Client: The target is the bacterial toxin RelG, and the binder is a nanobody.

The target sequence is: MTRKVILSRAVDRWLRKADARVARNIRDAIRWIAAAENPRVKGKALTGNLAGLWRYRVGDYRIVCRLDDAELMVLVLRVEHRSNVYRASRNQDSS

The starting nanobody is: QWQLVESGGGLVQAGGSLRLSCTASGFTVTDALIGWYRQTAGNEREWVAFIGWSGFIGYADSVKGRFTISRDNAKNTVYLQMNSLKPEDTAVYYCAARPDDERDLARSRRYWGQGTPVTVSS

Predicted structure:
Amino acid sequence: MTRKVILSRAVDRWLRKADARVARNIRDAIRWIAAAENPRVKGKALTGNLAGLWRYRVGDYRIVCRLDDAELMVLVLRVEHRSNVYRASRNQDSS
Amino acid sequence: QWQLVESGGGLVQAGGSLRLSCTASGFTVTDALIGWYRQTAGNEREWVAFIGWSGFIGYADSVKGRFTISRDNAKNTVYLQMNSLKPEDTAVYYCAARPDDERDLARSRRYWGQGTPVTVSS
Repeated sequence: MTRKVILSRAVDRWLRKADARVARNIRDAIRWIAAAENPRVKGKALTGNLAGLWRYRVGDYRIVCRLDDAELMVLVLRVEHRSNVYRASRNQDSS
Repeated sequence: QWQLVESGGGLVQAGGSLRLSCTASGFTVTDALIGWYRQTAGNEREWVAFIGWSGFIGYADSVKGRFTISRDNAKNTVYLQMNSLKPEDTAVYYCAARPDDERDLARSRRYWGQGTPVTVSS
């Protein structure tokens, strides 16, 4: 049983502009999440305001998605690079 | 304010067809994930179909091949064409919109219409 994949427009644009190898690796991970019997075994559940979301690591990137079981759907909300954490720290220092 | 209005429900004989409409105001239908759901008395709403902002479409297995979702952007309207109707399709049909906004998608925020009843007689 395979879940339907919905990419946010931000993720769709990001994948279209990403390096081909990176985009393929991200799409492969999304395909696994959609097809896995229990995708939650490899992800990390987020908490607080992000409760219900799941985060998956793919190399230097992270995928954030929502698993909507009733609709058999994976909503892919964000793909981010690990270095974004480093950039965020620099921005805080400059403020 | 985001609003959705369903229309097109009614009484139809088994094997017949009906087209439901979901007209949006306060937002553009291409900026949301729009879904059709149906509900019978005493039961939870059942997902039927969706159309995404990029045009990607999905159907529940129970309606695949009989129902078609489509979108008319000029009329800001989403349609559900229901063919080969069966008595088991009798329900109140609702459309729902999920904004293409990370916060709203994360918390599964939905804006619901008021519903349009469909009765399929044998």

What does the site look like?

Consultant: It is mostly a face of strands. The target's Ile6, Met73, Leu75 and Leu77 form a hydrophobic patch, bordered by basic Lys4, Arg9, Arg66 and Arg78 and acidic Asp68 and Glu71. Numbering runs sequentially along each chain and follows no antibody scheme. All structures and binding effects here are computed estimates, with no experiment behind them. Each mutant is built on, and compared with, the best design so far, the incumbent.

Client: Would F50E, R98Y and R107E disrupt binding to the target?

Consultant: Yes, predicted binding is severely disrupted, so the start remains the incumbent. In it, CDR2's Phe50 rests against the target's Lys4, Ile6 and Met73, while CDR3's Arg98 pairs with target Asp68 and its Arg107 grazes target Arg66. The mutant has no reliable pose. Losing both hydrophobic packing and a salt bridge is a plausible cause, but no single substitution can be blamed.

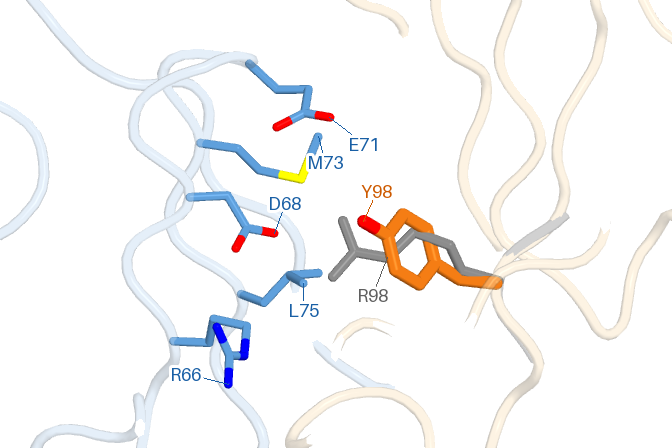
R98Y is overlaid on the earlier pose near target Arg66, Asp68 and Glu71, with the old side chain gray, the new one orange and target residues blue. Each close-up shows one of several predicted models, with close polar atoms joined by dashes; the text goes by what most predictions agree on, which may be fewer bonds.

Client: With F56I, R107L and S108F, does the binder become less sticky?

Consultant: No, it is predicted to be about equally sticky, and the incumbent stays. In CDR2, Ile56 keeps phenylalanine's contact with target Ile6. In CDR3, Leu107 finds no lasting partner, and Phe108 meets target Leu77 where serine met Arg66. The pose shifts, adding contacts around target Arg9 and Ala10 but breaking binder Glu102's salt bridge to target Arg78, so gains and losses may cancel.

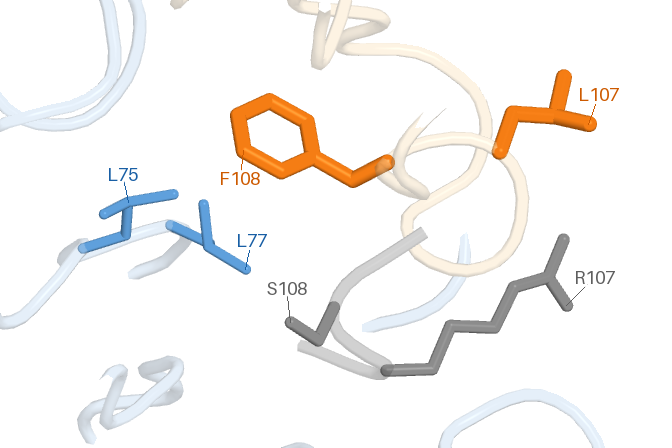
S108F and R107L appear near target Leu75 and Leu77, with the old binder overlaid on the new pose.

Client: Quick check on D31N, W53L and F56Y: gain, loss, or wash?

Consultant: A large predicted loss, with no dependable placement on the target. In the incumbent, CDR1's Asp31 forms a salt bridge with target Arg9. CDR2's Trp53 lies along target Ile6 through Arg9 and hydrogen-bonds to the Leu7 backbone, while binder Phe56 also touches that isoleucine. Asparagine lacks the charge, and leucine lacks the broad ring and its hydrogen-bond donor; either could matter.

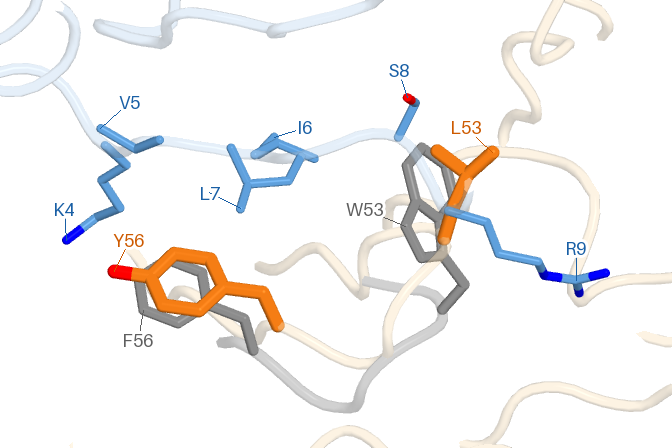
W53L and F56Y are shown beside the target stretch from Lys4 to Arg9.

Client: Would F56L, L105I and S108R disrupt binding?

Consultant: No, they enhance predicted binding, and this mutant becomes the incumbent. Arg108 keeps serine's contact with target Arg66 and, despite that like charge, adds salt bridges to target Asp68 and Glu71. CDR3's Ile105 retains the contact with target Leu77 and the backbone hydrogen bond to Arg66, and now packs against that arginine too. These gains may outweigh the costs: Leu56 loses its packing against target Ile6, Trp53 loses its hydrogen bond, and binder Asp100 no longer pairs with target Arg9.

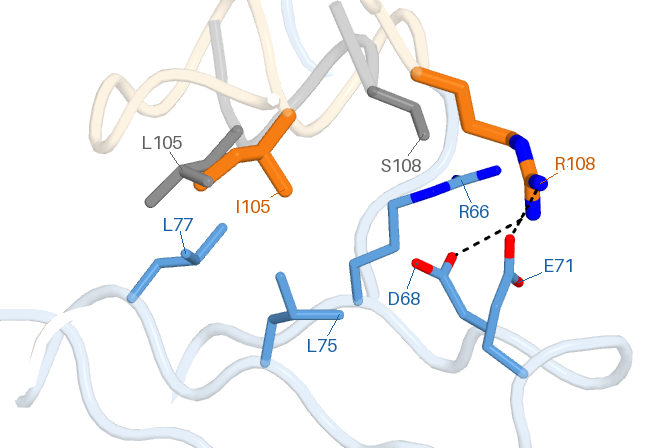
L105I and S108R are shown with target Arg66, Asp68, Glu71, Leu75 and Leu77.

Client: Does W53K make the binder less sticky?

Consultant: Yes, far less sticky in the prediction, so it is dropped. The incumbent's Trp53 covers target Ile6, Leu7, Ser8 and Leu75, whereas the lysine mutant settles into no clear pose. A narrow, charged chain probably cannot replace a flat ring there, and nearby target Arg9 may repel it.

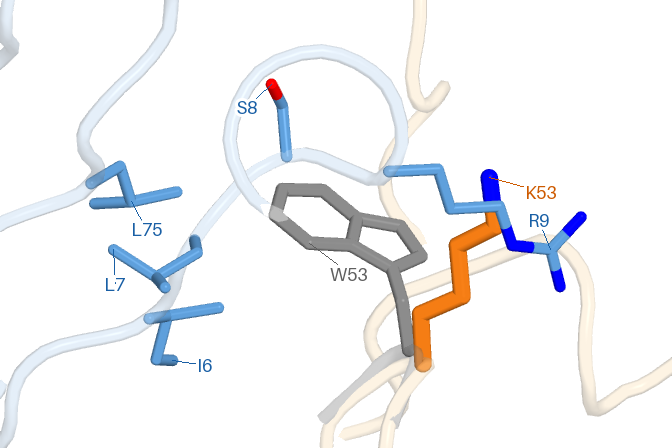
W53K is overlaid on the earlier pose beside target Ile6 through Arg9 and Leu75.

Client: D31E, D100E and A106D: gain, loss, or wash?

Consultant: A large predicted loss, leaving the pose uncertain. CDR3's Ala106 normally nestles against the target's Leu50 and Leu53, an unfriendly setting for a carboxylate. Binder Asp31 pairs with target Arg9 and Asp100 skims it; glutamates keep those charges but change their reach. Burying a charge at 106 is a reasonable suspect, though it is not tested alone.

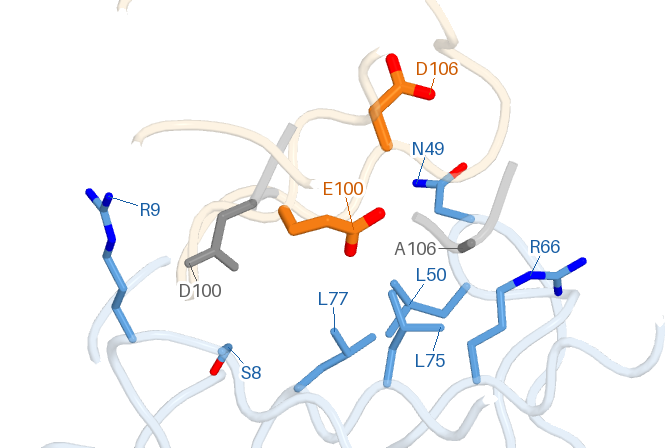
A106D and D100E are overlaid on the earlier pose near target Ser8, Arg9, Leu50 and Arg66.

Client: Would R108F disrupt binding?

Consultant: Yes, modelled binding falls sharply, and the arginine stays. Phe108 still lies against target Arg66 and touches Asp68, but the salt bridges to target Asp68 and Glu71 are gone. This suggests that bulk cannot stand in for positive charge here.

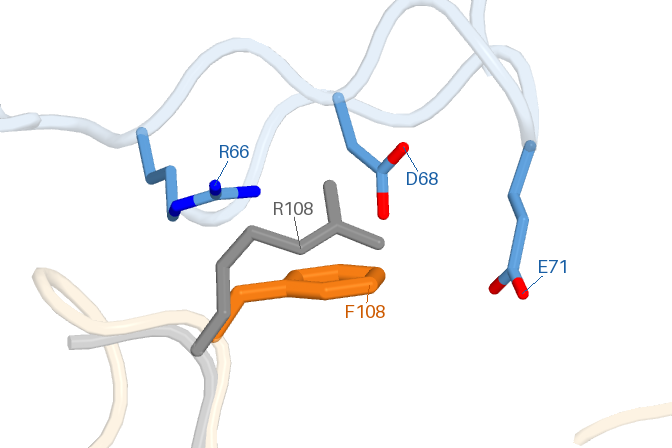
R108F is shown with target Arg66, Asp68 and Glu71.

Client: With D31T, D100R and E102P, is the binder less sticky?

Consultant: Yes, it is expected to be much less sticky, and no trustworthy pose emerges. The incumbent's Asp31 pairs with target Arg9, with its Asp100 close by, while its Glu102 in CDR3 touches target Leu77 and pairs with Arg78. Removing these acids and adding an arginine probably spoils the charge match, and proline may also distort the loop.

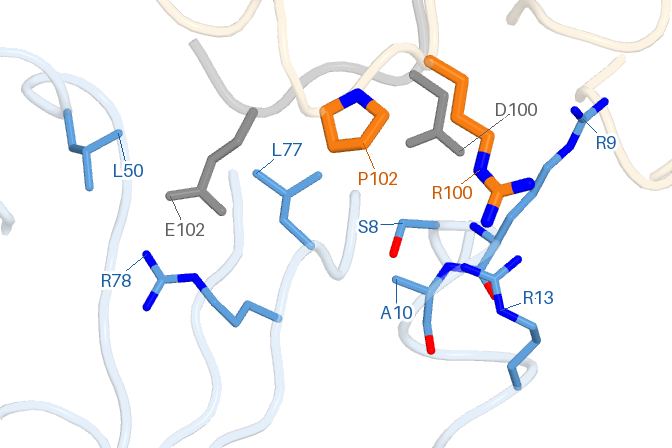
E102P and D100R are overlaid on the earlier pose near target Arg9, Leu77 and Arg78.

Client: R98K, D100H and R103Y: gain, loss, or wash?

Consultant: A large computed loss, without a convincing pose. All three lie in CDR3, where Arg98 bridges to target Asp68, Asp100 brushes target Ser8 and Arg9, and Arg103 only just reaches target Leu50. Lysine might fail to reproduce arginine's geometry, but the contacts do not clearly explain so large a drop.

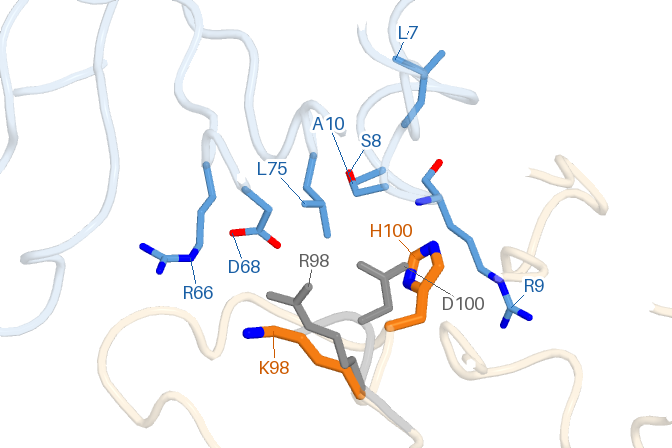
R98K and D100H are overlaid on the earlier pose near target Ser8, Arg9, Arg66 and Asp68.

Client: Would W53N, R98Y and R108S disrupt binding?

Consultant: Yes, predicted binding is badly disrupted, and the binder cannot be placed reliably. It gives up the ring covering target Ile6 through Ser8, plus both arginines that pair with target Asp68. Weakening two parts of the interface at once is the likely cause.

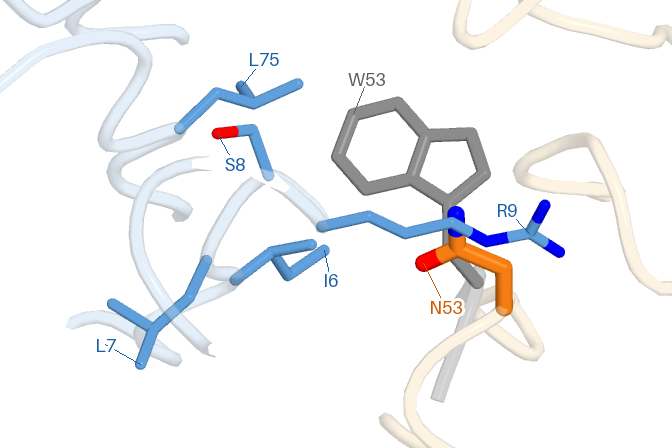
W53N is overlaid on the earlier pose beside target Ile6 through Arg9 and Leu75.

Client: Does F50D leave the binder less sticky?

Consultant: Yes, it is modelled as less sticky, so phenylalanine stays. Asp50 gains a salt bridge to target Lys4 but gives up the ring's packing against Lys4, Ile6 and Met73. Elsewhere, binder Ser54 reaches target Asp12, while framework Trp47 leaves target Glu71. The new charge pair apparently does not repay the lost hydrophobic cover.

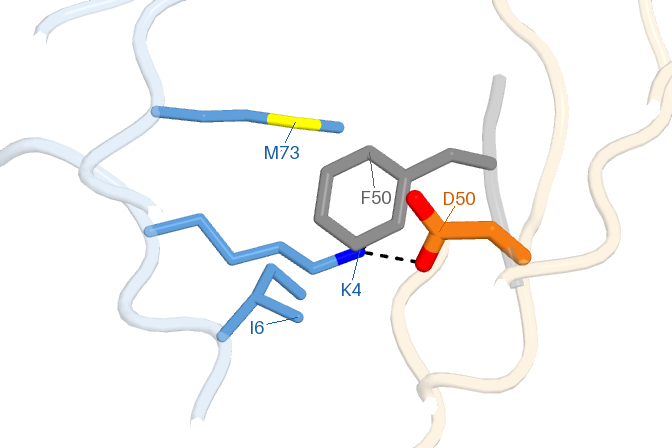
F50D is shown with target Lys4, Ile6 and Met73.

Client: Quick check on I105D: gain, loss, or wash?

Consultant: A predicted loss. Binder Ile105 sits against target Arg66 and Leu77, which aspartate hardly reaches. The pose moves, and although new contacts form, binder Arg98 loses its salt bridge to target Asp68, and binder Glu102 trades target Arg78 for Arg13. A hydrophobic side chain here probably helps seat CDR3.

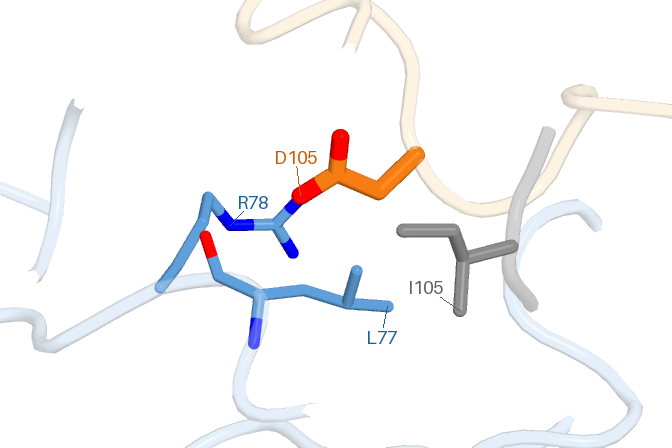
I105D appears near target Leu77 and Arg78, with the old binder overlaid on the new pose.

Client: Would W53D disrupt binding?

Consultant: Yes, the predicted disruption is large. In a shifted pose, Asp53 touches and hydrogen-bonds to target Arg9, but tryptophan's spread across target Ile6, Leu7, Ser8 and Leu75 disappears. Binder Asp31 also loses its salt bridge. With both an acid and a base failing here, the missing ring is the simplest explanation.

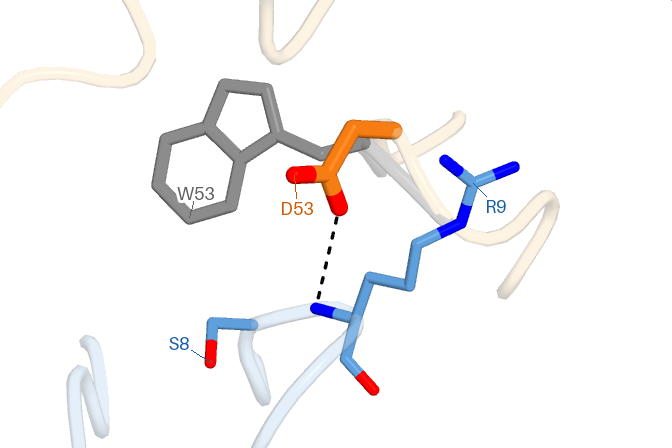
W53D appears beside target Ser8 and Arg9, with the old binder overlaid on the new pose.

Client: With G52S, does the binder become less sticky?

Consultant: No, it is predicted to become stickier, and this is the new incumbent. CDR2's Gly52 has no stable contact, whereas serine rests against target Ile6. Next door, Trp53 regains its hydrogen bond to the target's Leu7 backbone, and binder Asp100 pairs with target Arg9 again. Some contacts go, including binder Ile105's backbone hydrogen bond, but the small side chain may fill a gap and steady CDR2.

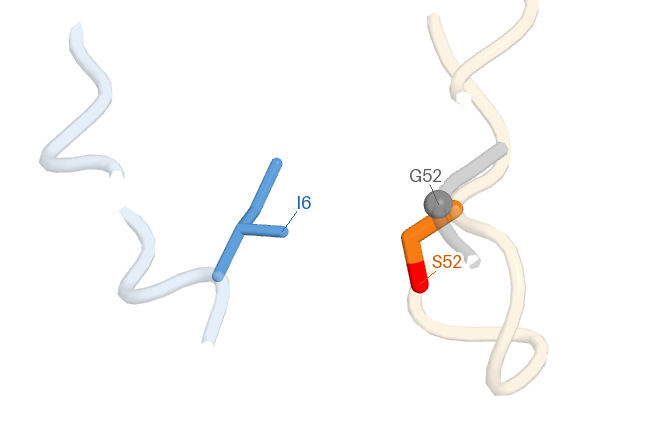
G52S is shown with target Ile6.

Client: R108F on this incumbent: gain, loss, or wash?

Consultant: A large predicted loss. Both side chains lie against target Arg66, and here Arg108 shows no salt bridges to lose, so its direct contacts do not explain the result. However, binder Glu102 loses its pairing with target Arg78, and binder Ile105 leaves target Arg66. The ring may unsettle CDR3 while removing a general attraction to the nearby target acids.

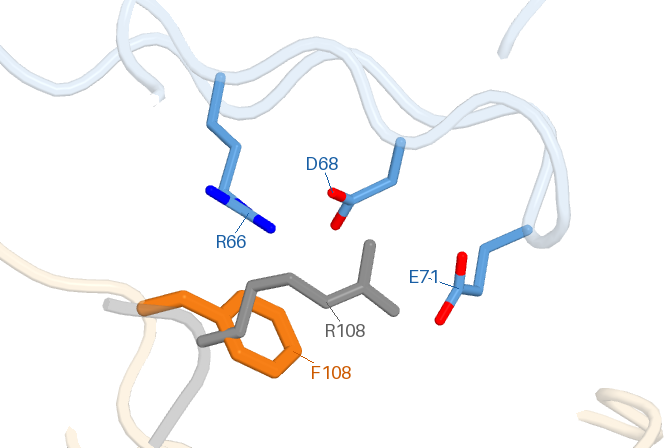
R108F is drawn beside target Arg66, Asp68 and Glu71.

Client: Would S54H, L56V and R108K disrupt binding?

Consultant: No, they enhance computed binding, and all three enter the incumbent. In CDR2, His54 reaches target Arg9 and Asp12 where serine had no steady partner, and Val56 packs against target Lys4 and Ile6, which leucine only grazed. Lys108 stays against target Arg66 and forms a salt bridge with Glu71. Closer packing and charge pairing could both help, but their shares cannot be separated.

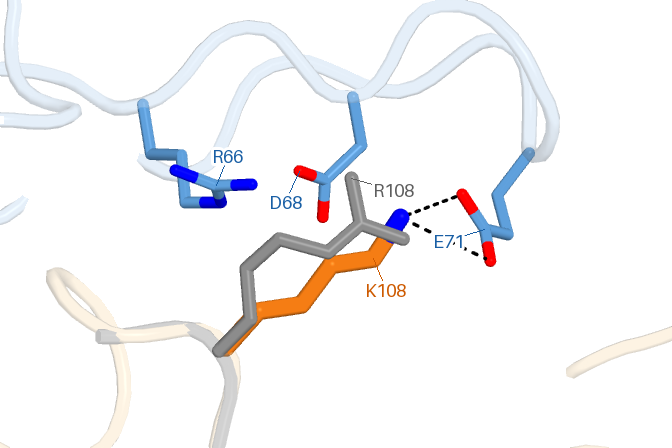
R108K is shown with target Arg66, Asp68 and Glu71.

Client: Is the binder less sticky with D100S?

Consultant: No, it is about equally sticky by prediction, so the incumbent stands. Binder Asp100 touches target Ser8 and holds Arg9 through a salt bridge and a hydrogen bond to its backbone; serine scarcely reaches that arginine. New hydrogen bonds from binder Thr30 and His54 may compensate.

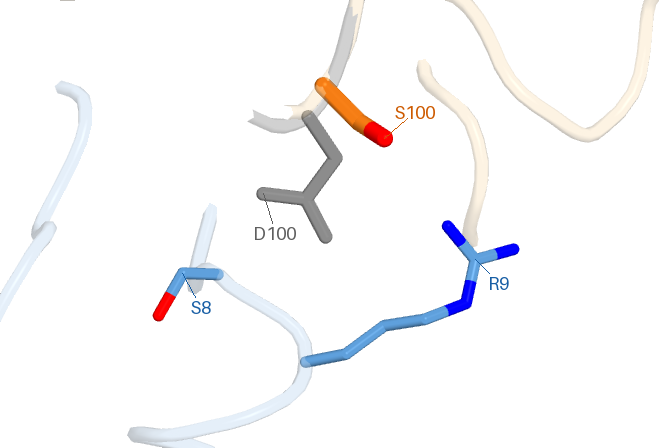
D100S is shown with target Ser8 and Arg9.

Client: I105L: gain, loss, or wash?

Consultant: A predicted wash, and isoleucine stays. Leu105 loses the contact with target Arg66 but still covers Leu75 and Leu77, suggesting that either branched hydrophobic side chain suits this patch.

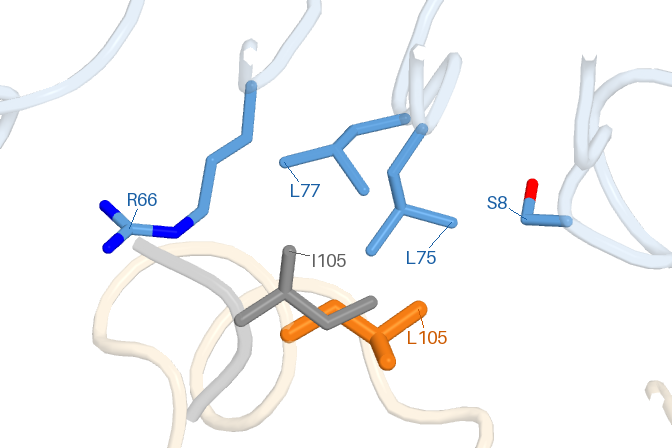
I105L is shown with target Ser8, Arg66, Leu75 and Leu77.

Client: Which design comes out best overall?

Consultant: The one carrying G52S, S54H, F56V, L105I and S108K relative to the start. Its predicted binding is far better than the start's, and its interface is modelled with confidence.

Its sequence is: QWQLVESGGGLVQAGGSLRLSCTASGFTVTDALIGWYRQTAGNEREWVAFISWHGVIGYADSVKGRFTISRDNAKNTVYLQMNSLKPEDTAVYYCAARPDDERDIARKRRYWGQGTPVTVSS

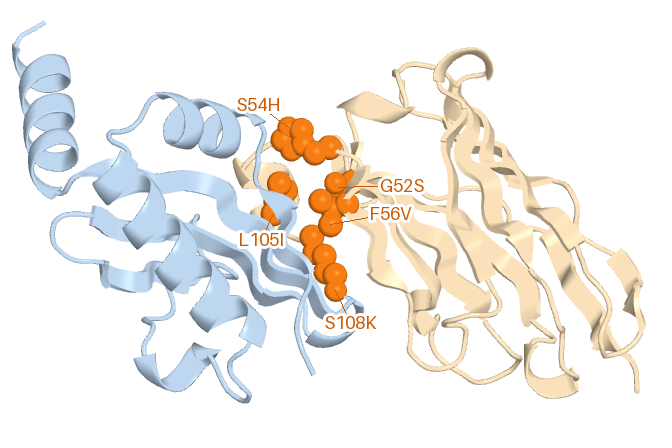
The whole final complex shows the target in pale blue and the binder in pale orange, with side chains that differ from the start as orange spheres.

Client: So what does this target want from a binder?

Consultant: The predictions favor aromatic cover from CDR2: Phe50 over target Ile6 and Met73, and Trp53 along target Ile6 through Arg9. Serine is preferred to glycine at binder position 52, while His54 and Val56 are supported as part of a group. In CDR3, they favor isoleucine or leucine at 105, against target Leu75 and Leu77, and lysine or arginine at 108, near target Asp68 and Glu71.

They also favor keeping binder Asp31, Arg98 and Glu102 opposite target Arg9, Asp68 and Arg78, and a small nonpolar residue at binder position 106, though that evidence comes from combined substitutions. Binder position 100 tolerates serine. The changes to avoid are an acid at 50 or 105, either charge at 53, and phenylalanine in place of the positive charge at 108.